# Substitutions in a minibinder for an EVE domain-containing protein

The target is an EVE domain-containing protein: MSYWLVKSEPSVWSWDQQVAKGSKGEAWTGVRNYTARQNLVAMKKGELAFYYHSNEGKEIVGIAEIIKEAYPDPTDKTGKFVCVDIKAHKPFKTPVTLAAIKVDPKLAEMALVKQSRLSVQPVTPEEWKHICKLGGV

The starting minibinder: PGPKQPPISPSKYPAMMETIKERFEEVMATAKTAIEAGSGITLDDIEIMVGMMFDKVLQEYAEEE

Predicted complex (target, then binder):
């Protein structure tokens, strides 16, 4: 089982909007980075992802679940990129900020810290457990 | 919902272009070796390798969030 993190600007698609979609979830479209593409391709149904509010928020606010494995992104005319479907799984009791992550030595090598242009990224089991503790889940 | 990407300063473009050229040669050498070894690598696989190389170089030159 692999763990993930996905980024969304809250002014475009917020955690609350994701929660409102319920069990039907939402297609995670618009990914155009090839490394992120390969991460989406690797995702399996039932795997979990941190939901990170980028730019305006800069914090992890909850956990999403992959409910449909990668398929062609309908917003991509080239046919090269893919999307998955996700649903909201569990909110964090306490959002975990990027600032807190950057100064935590257990999280120093996290792709969230090292790869600012990567919107879909793996999270190690150790990083996952630590962040969940910080978020009260 | 993809977030806005951190920018790359235009002052870094010459160095970034040199890095891209170097990394492209490395990717193509890797692909050539894989083809010669009979790996079954496809043109689609090579396209993904090149695309990942571009995105990694952009990340090296990008600003932090």
């Amino acid at each position: 089982m692999s763990y993930w993190l996905v980024k969304s600007e809250p002014s475009v698609w917020s955690w609350d909007q994701q929660v409102a979609k319920g069990s039907k979830g939402e297609a995670w479209t618009g990914v155009r980075n090839y490394t992120a593409r390969q991460n989406l391709v690797a995702m399996k149904k039932g795997e979990l992802a941190f939901y990170y509010h980028s730019n305006e928020g800069k914090e992890i606010v909850g956990i999403a679940e992959i409910i449909k494995e990668a398929y062609p992104d309908p917003t991509d005319k080239t046919g090269k990129f893919v999307c998955v479907d996700i649903k909201a799984h569990k909110p964090f009791k306490t959002p975990v900020t990027l600032a807190a992550i950057k100064v935590d030595p257990k999280l120093a090598e996290m792709a969230l810290v090292k790869q600012s242009r990567l919107s879909v990224q793996p999270v190690t089991p150790e990083e996952w457990k630590h962040i969940c503790k910080l978020g009260g889940v | 919902p993809g977030p806005k990407q951190p920018p790359i300063s235009p002052s870094k473009y010459p160095a970034m272009m040199e890095t891209i050229k170097e990394r492209f040669e490395e990717v193509m050498a890797t692909a050539k070796t894989a083809i010669e070894a009979g790996s079954g690598i496809t043109l689609d696989d090579i396209e993904i390798m090149v695309g990942m190389m571009f995105d990694k170089v952009l990340q090296e030159y990008a600003e932090e969030e």

Every structure and binding outcome here is computed rather than measured.

## 1. Asp55 to Phe

Asp55, in the binder's second helix, touches the target's Asn33 and hydrogen-bonds to its Tyr34 backbone. With Phe, predicted recognition is far poorer, and the binder cannot be placed reliably. A bulky ring unable to make that bond probably suits this polar spot badly. The starting sequence remains the working design.

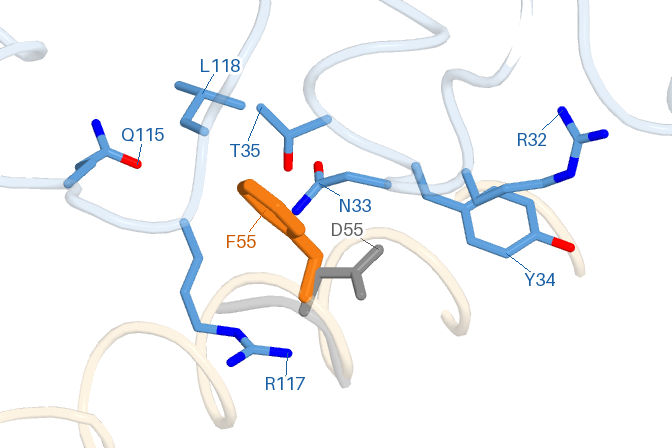
Asp55 to Phe, overlaid on the earlier pose near Asn33 and Tyr34, with the old side chain gray, the new one orange and target residues blue. Throughout, dashed lines are the polar contacts of just the one model drawn; the text counts only contacts that most of the models share.

## 2. Gln59 to Asp

On the same helix, Gln59 lies against the target's Gln115, Ser116 and Arg117, hydrogen-bonding to the Ser116 side chain and the backbone of Ser116 and Arg117. Swapping in Asp gives a stronger predicted binder and a new working design. Only the Ser116 side-chain bond and packing disappear. A compact carboxylate may suit these backbone groups better, especially beside a positive arginine.

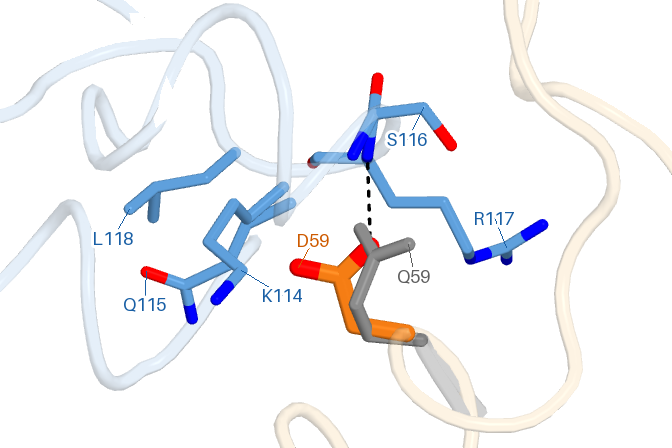
Gln59 to Asp beside the target's Gln115, Ser116 and Arg117.

## 3. Glu65 to Asp

The binder's last residue, Glu65, forms a salt bridge with the target's Lys7, hydrogen-bonds to Tyr52 and the Asn55 backbone, and touches Lys58 and Leu98. With Asp, computed binding comes out weaker. Only the main-chain bond to the target's Lys102 survives here, and the binder's Pro3 and Lys4 also lose contacts. The shorter acid apparently cannot reach its partners, so Glu stays.

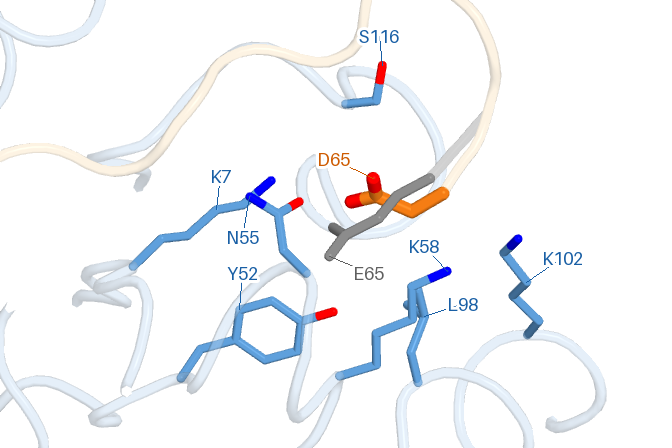
Glu65 to Asp near the target's Lys7, Tyr52 and Lys102.

## 4. Glu47 to Lys, Asp59 to Gly, Glu63 to Gln

The binder's helical Glu47 pairs with the target's Lys80, Asp59 holds the target's 115–117 loop, and Glu63, in the tail, bonds through its backbone to the target's Ser116. Together, the substitutions are a large step backward in predicted binding and are dropped. No dependable pose emerges. Repulsion from Lys80 or losing the Asp59 side chain could each contribute.

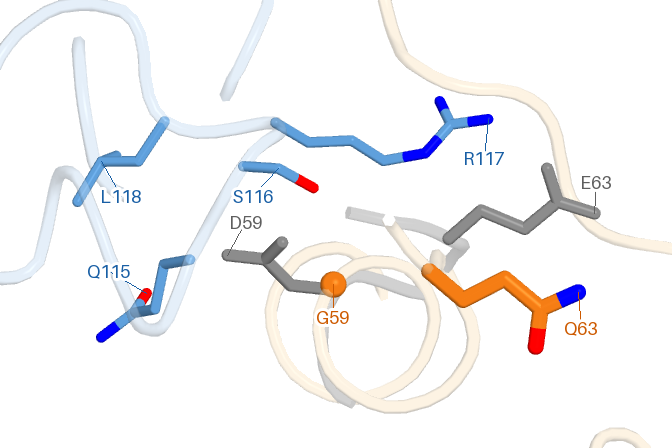
Asp59 to Gly and Glu63 to Gln by the target's Ser116 and Arg117.

## 5. Lys4 to Met, Glu63 to Phe, Glu64 to Ile

In the binder's opening loop, Lys4 makes main-chain hydrogen bonds to the target's Glu9 and Asn55. Glu63 bonds to the target's Ser116, and Glu64 pairs with its Lys102. Predicted engagement fades sharply, leaving the pose uncertain and the working design unchanged. Hydrophobic groups may fit these polar surroundings poorly, though no single substitution can be blamed.

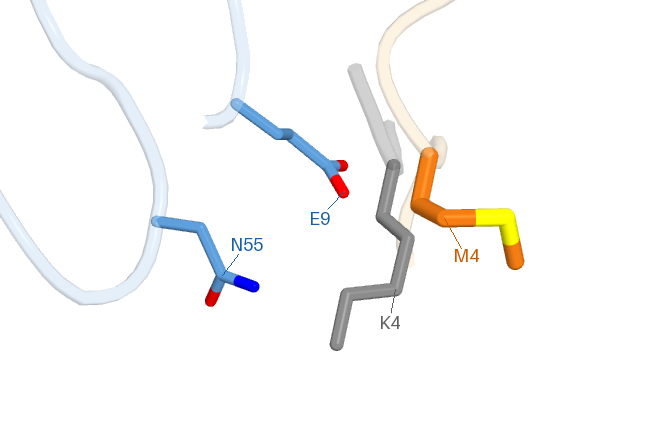
Lys4 to Met near the target's Glu9 and Asn55.

## 6. Pro1 to Gly, Met52 to Phe, Asp59 to Tyr

The binder's Pro1 grazes the target's Val12, helical Met52 rests against the target's Tyr34, Thr35 and Gln38, and Asp59 grips the 115–117 loop. The computed verdict is much worse, and the trio is discarded. The binder has no trustworthy placement. The new rings might crowd the helix's contact face, but their effects cannot be separated from the glycine's.

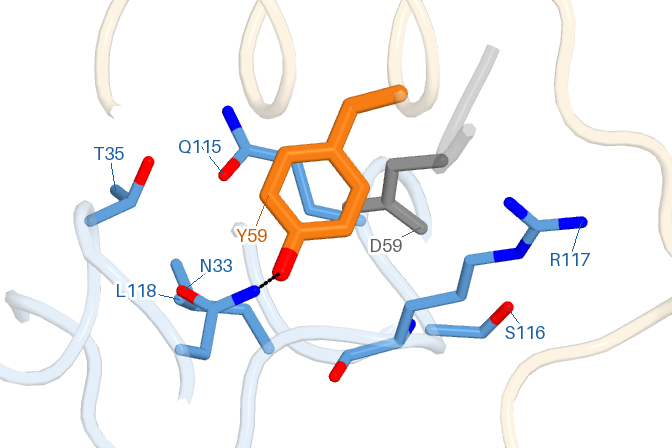
Asp59 to Tyr near the target's Gln115, Ser116 and Arg117.

## 7. Glu64 to Gln

The binder's Glu64 forms a salt bridge with the target's Lys102. In the Gln variant, predicted recognition is poorer, so Glu stays. Gln only brushes the target's Val113 and Ser116. Since the two side chains are similar in size, the missing charge is the likely cause.

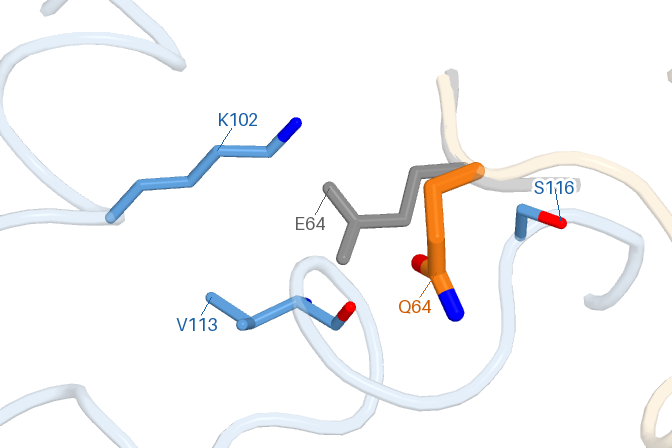
Glu64 to Gln among the target's Lys102, Val113 and Ser116.

## 8. Glu65 to Trp

The binder's Glu65 ties together the target's Lys7, Tyr52 and Asn55. Swapping in Trp is expected to leave a far weaker binder, and it is rejected. The model finds no convincing arrangement. A large, neutral indole presumably cannot replace the carboxylate in this network.

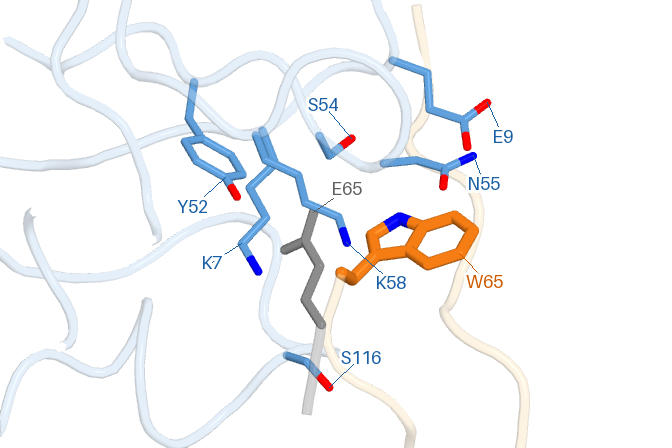
Glu65 to Trp near the target's Lys7, Tyr52 and Asn55.

## 9. Gly2 to Asn

Gly2, in the binder's opening loop, makes only glancing contact with the target's Gly30. With Asn, predicted binding comes out much stronger, and this becomes the working design. Asn2 settles against Gly30, while the binder's Pro1 gains contact with the target's Ser8. Replacing flexible glycine may steady the loop while adding contact surface.

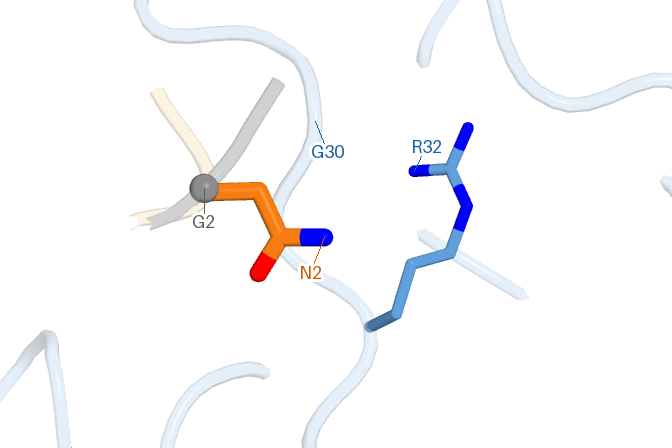
Gly2 to Asn beside the target's Gly30 and Arg32.

## 10. Lys4 to Arg

The binder's Lys4 leans on the target's Glu9 and bonds through its backbone to Glu9 and Asn55. Arg is neither a gain nor a loss in predicted binding, so Lys stays. Arg keeps these contacts and adds salt bridges to the target's Glu9 and Glu56. The main chain seems to matter more here than extra charge pairs.

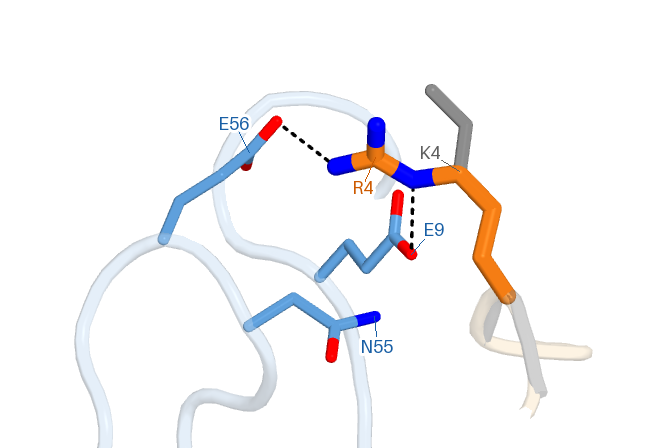
Lys4 to Arg near the target's Glu9, Asn55 and Glu56.

## 11. Glu65 to Tyr

The binder's Glu65 reaches the target's Lys7 and Tyr52 with its acidic tip. With Tyr, modelled engagement drops steeply, and Glu is retained. Tyr hydrogen-bonds to the target's Glu9 and touches Ser54 and Asn55, but the Lys7 salt bridge vanishes. The binder's Pro1, Pro3 and Lys4 also lose contacts, suggesting that the ring disturbs the opening loop.

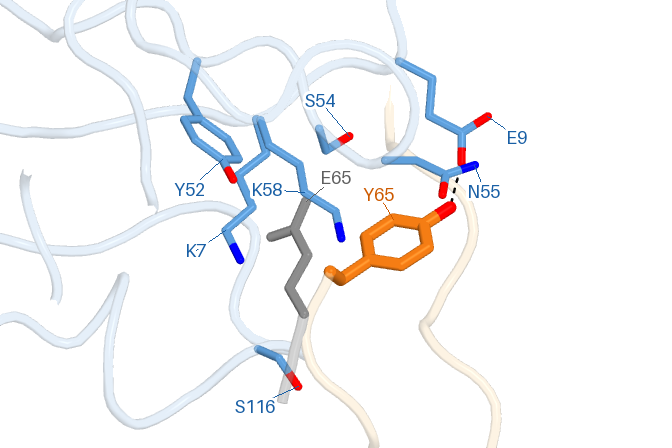
Glu65 to Tyr among the target's Lys7, Glu9, Ser54 and Asn55.

## 12. Ile48 to Asp

Ile48, on the binder's second helix, nestles against the target's Tyr34 and Gln38. Predicted binding worsens with Asp, so Ile stays. Asp gives up that packing for a salt bridge to the target's Lys80, while the binder's Glu47 picks up Tyr34. The charge pair apparently cannot repay the lost hydrophobic contact.

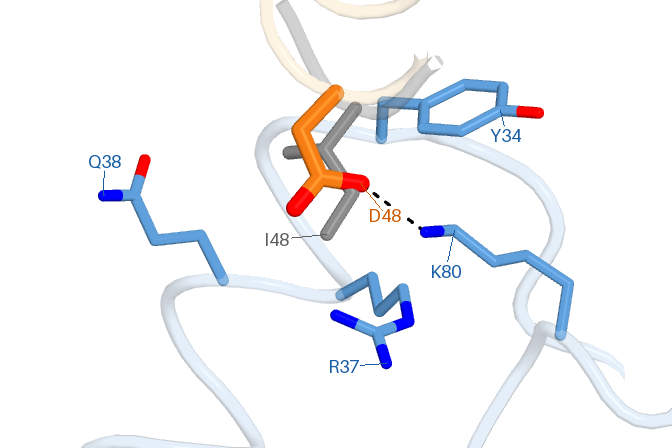
Ile48 to Asp near the target's Tyr34, Gln38 and Lys80.

## 13. Lys4 to Pro

The main chain of the binder's Lys4 bonds to the target's Glu9 and Asn55. In the Pro variant, predicted recognition is far poorer, and Lys is kept. Pro still touches Glu9, but those bonds disappear and neighboring contacts rearrange. Proline lacks a backbone NH and restricts the chain's shape, which probably explains the loss.

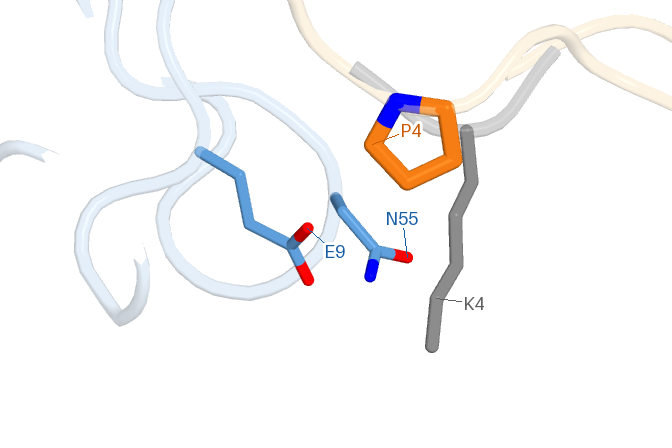
Lys4 to Pro beside the target's Glu9 and Asn55.

## 14. Glu47 to Ile

The binder's Glu47 touches the target's Lys80 and forms a salt bridge with it. Swapping in Ile leaves an about equally good predicted binder, and the working design is unchanged. Ile merely skims the target's Tyr34 and Lys80, so this salt bridge appears dispensable.

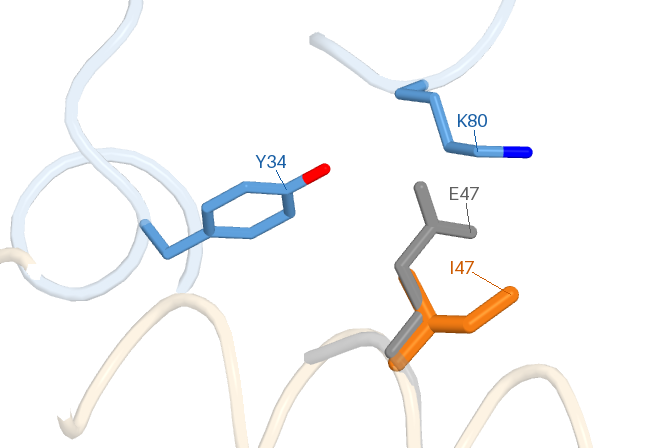
Glu47 to Ile near the target's Tyr34 and Lys80.

## 15. Glu64 to Arg

The binder's Glu64 pairs with the target's Lys102. With Arg, computed binding comes out weaker, so Glu remains. Arg instead hydrogen-bonds to the target's Lys114 backbone, and the tail's bond to Ser116 shifts from Glu63 to Glu65. As with Gln, losing the acid opposite Lys102 is the likely cost.

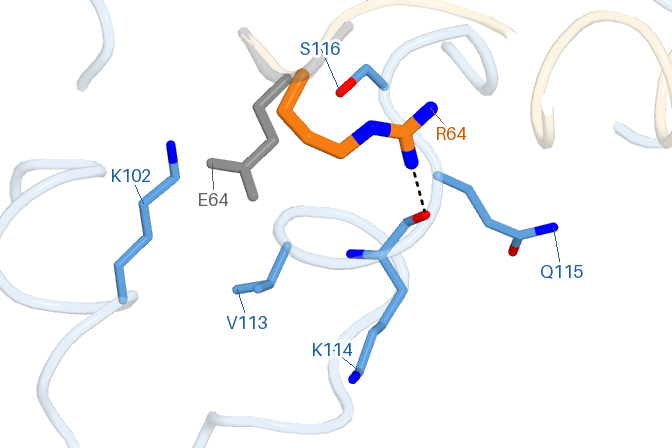
Glu64 to Arg near the target's Lys102, Lys114 and Ser116.

## 16. Gln5 to Pro, Glu47 to Gln, Phe54 to Ile

The binder's Gln5 rests on the target's Arg117, Glu47 pairs with its Lys80, and helical Phe54 has no consistent target contact. The combination improves predicted binding and is carried forward. Pro5 still meets Arg117, Gln47 hydrogen-bonds to Lys80, and Ile54 makes no lasting contact, while Lys4 loses its packing against Glu9. Proline may stiffen the loop, but the contacts do not explain the gain or single out a substitution.

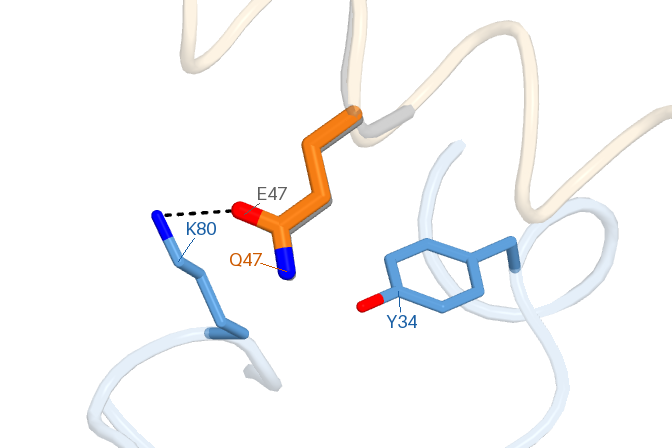
Glu47 to Gln near the target's Tyr34 and Lys80.

## What this target wants

The best design carries Asn2, Pro5, Gln47, Ile54 and Asp59, and is predicted to bind far better than the start, with a confidently modelled interface: PNPKPPPISPSKYPAMMETIKERFEEVMATAKTAIEAGSGITLDDIQIMVGMMIDKVLDEYAEEE

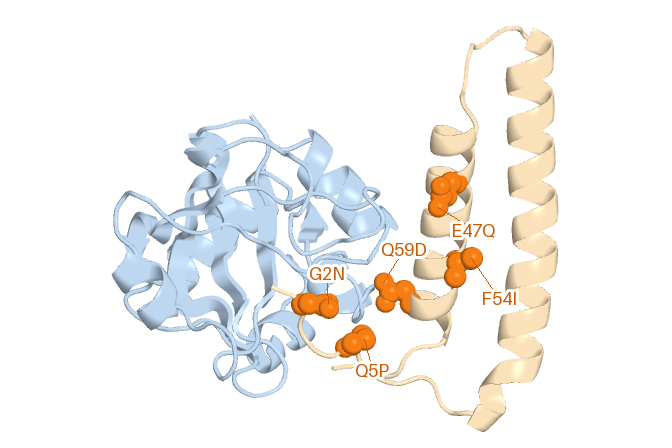
The final complex, with the target pale blue, the binder pale orange and side chains that differ from the start as orange spheres.

In the binder's opening loop, the predictions favor Asn over Gly at position 2, where it hydrogen-bonds to the target's Gly30 backbone in the final model. Position 4 needs a backbone able to bond to the target's Glu9 and Asn55: Lys or Arg serves, while Pro is best avoided.

Along the helix, they favor hydrophobic Ile48 against the target's Tyr34 and Gln38, with Met52 alongside, though Met52 is never changed alone. Small acids at 55 and 59 suit the target's backbone at Tyr34 and Ser116–Arg117, and Phe at 55 does badly. Position 47 is more forgiving.

In the tail, they favor Glu64 opposite the target's Lys102 and Glu65 reaching its Lys7 and Tyr52. Avoid neutralizing or reversing the charge at 64, shortening the acid at 65 and, especially, replacing it with an aromatic ring.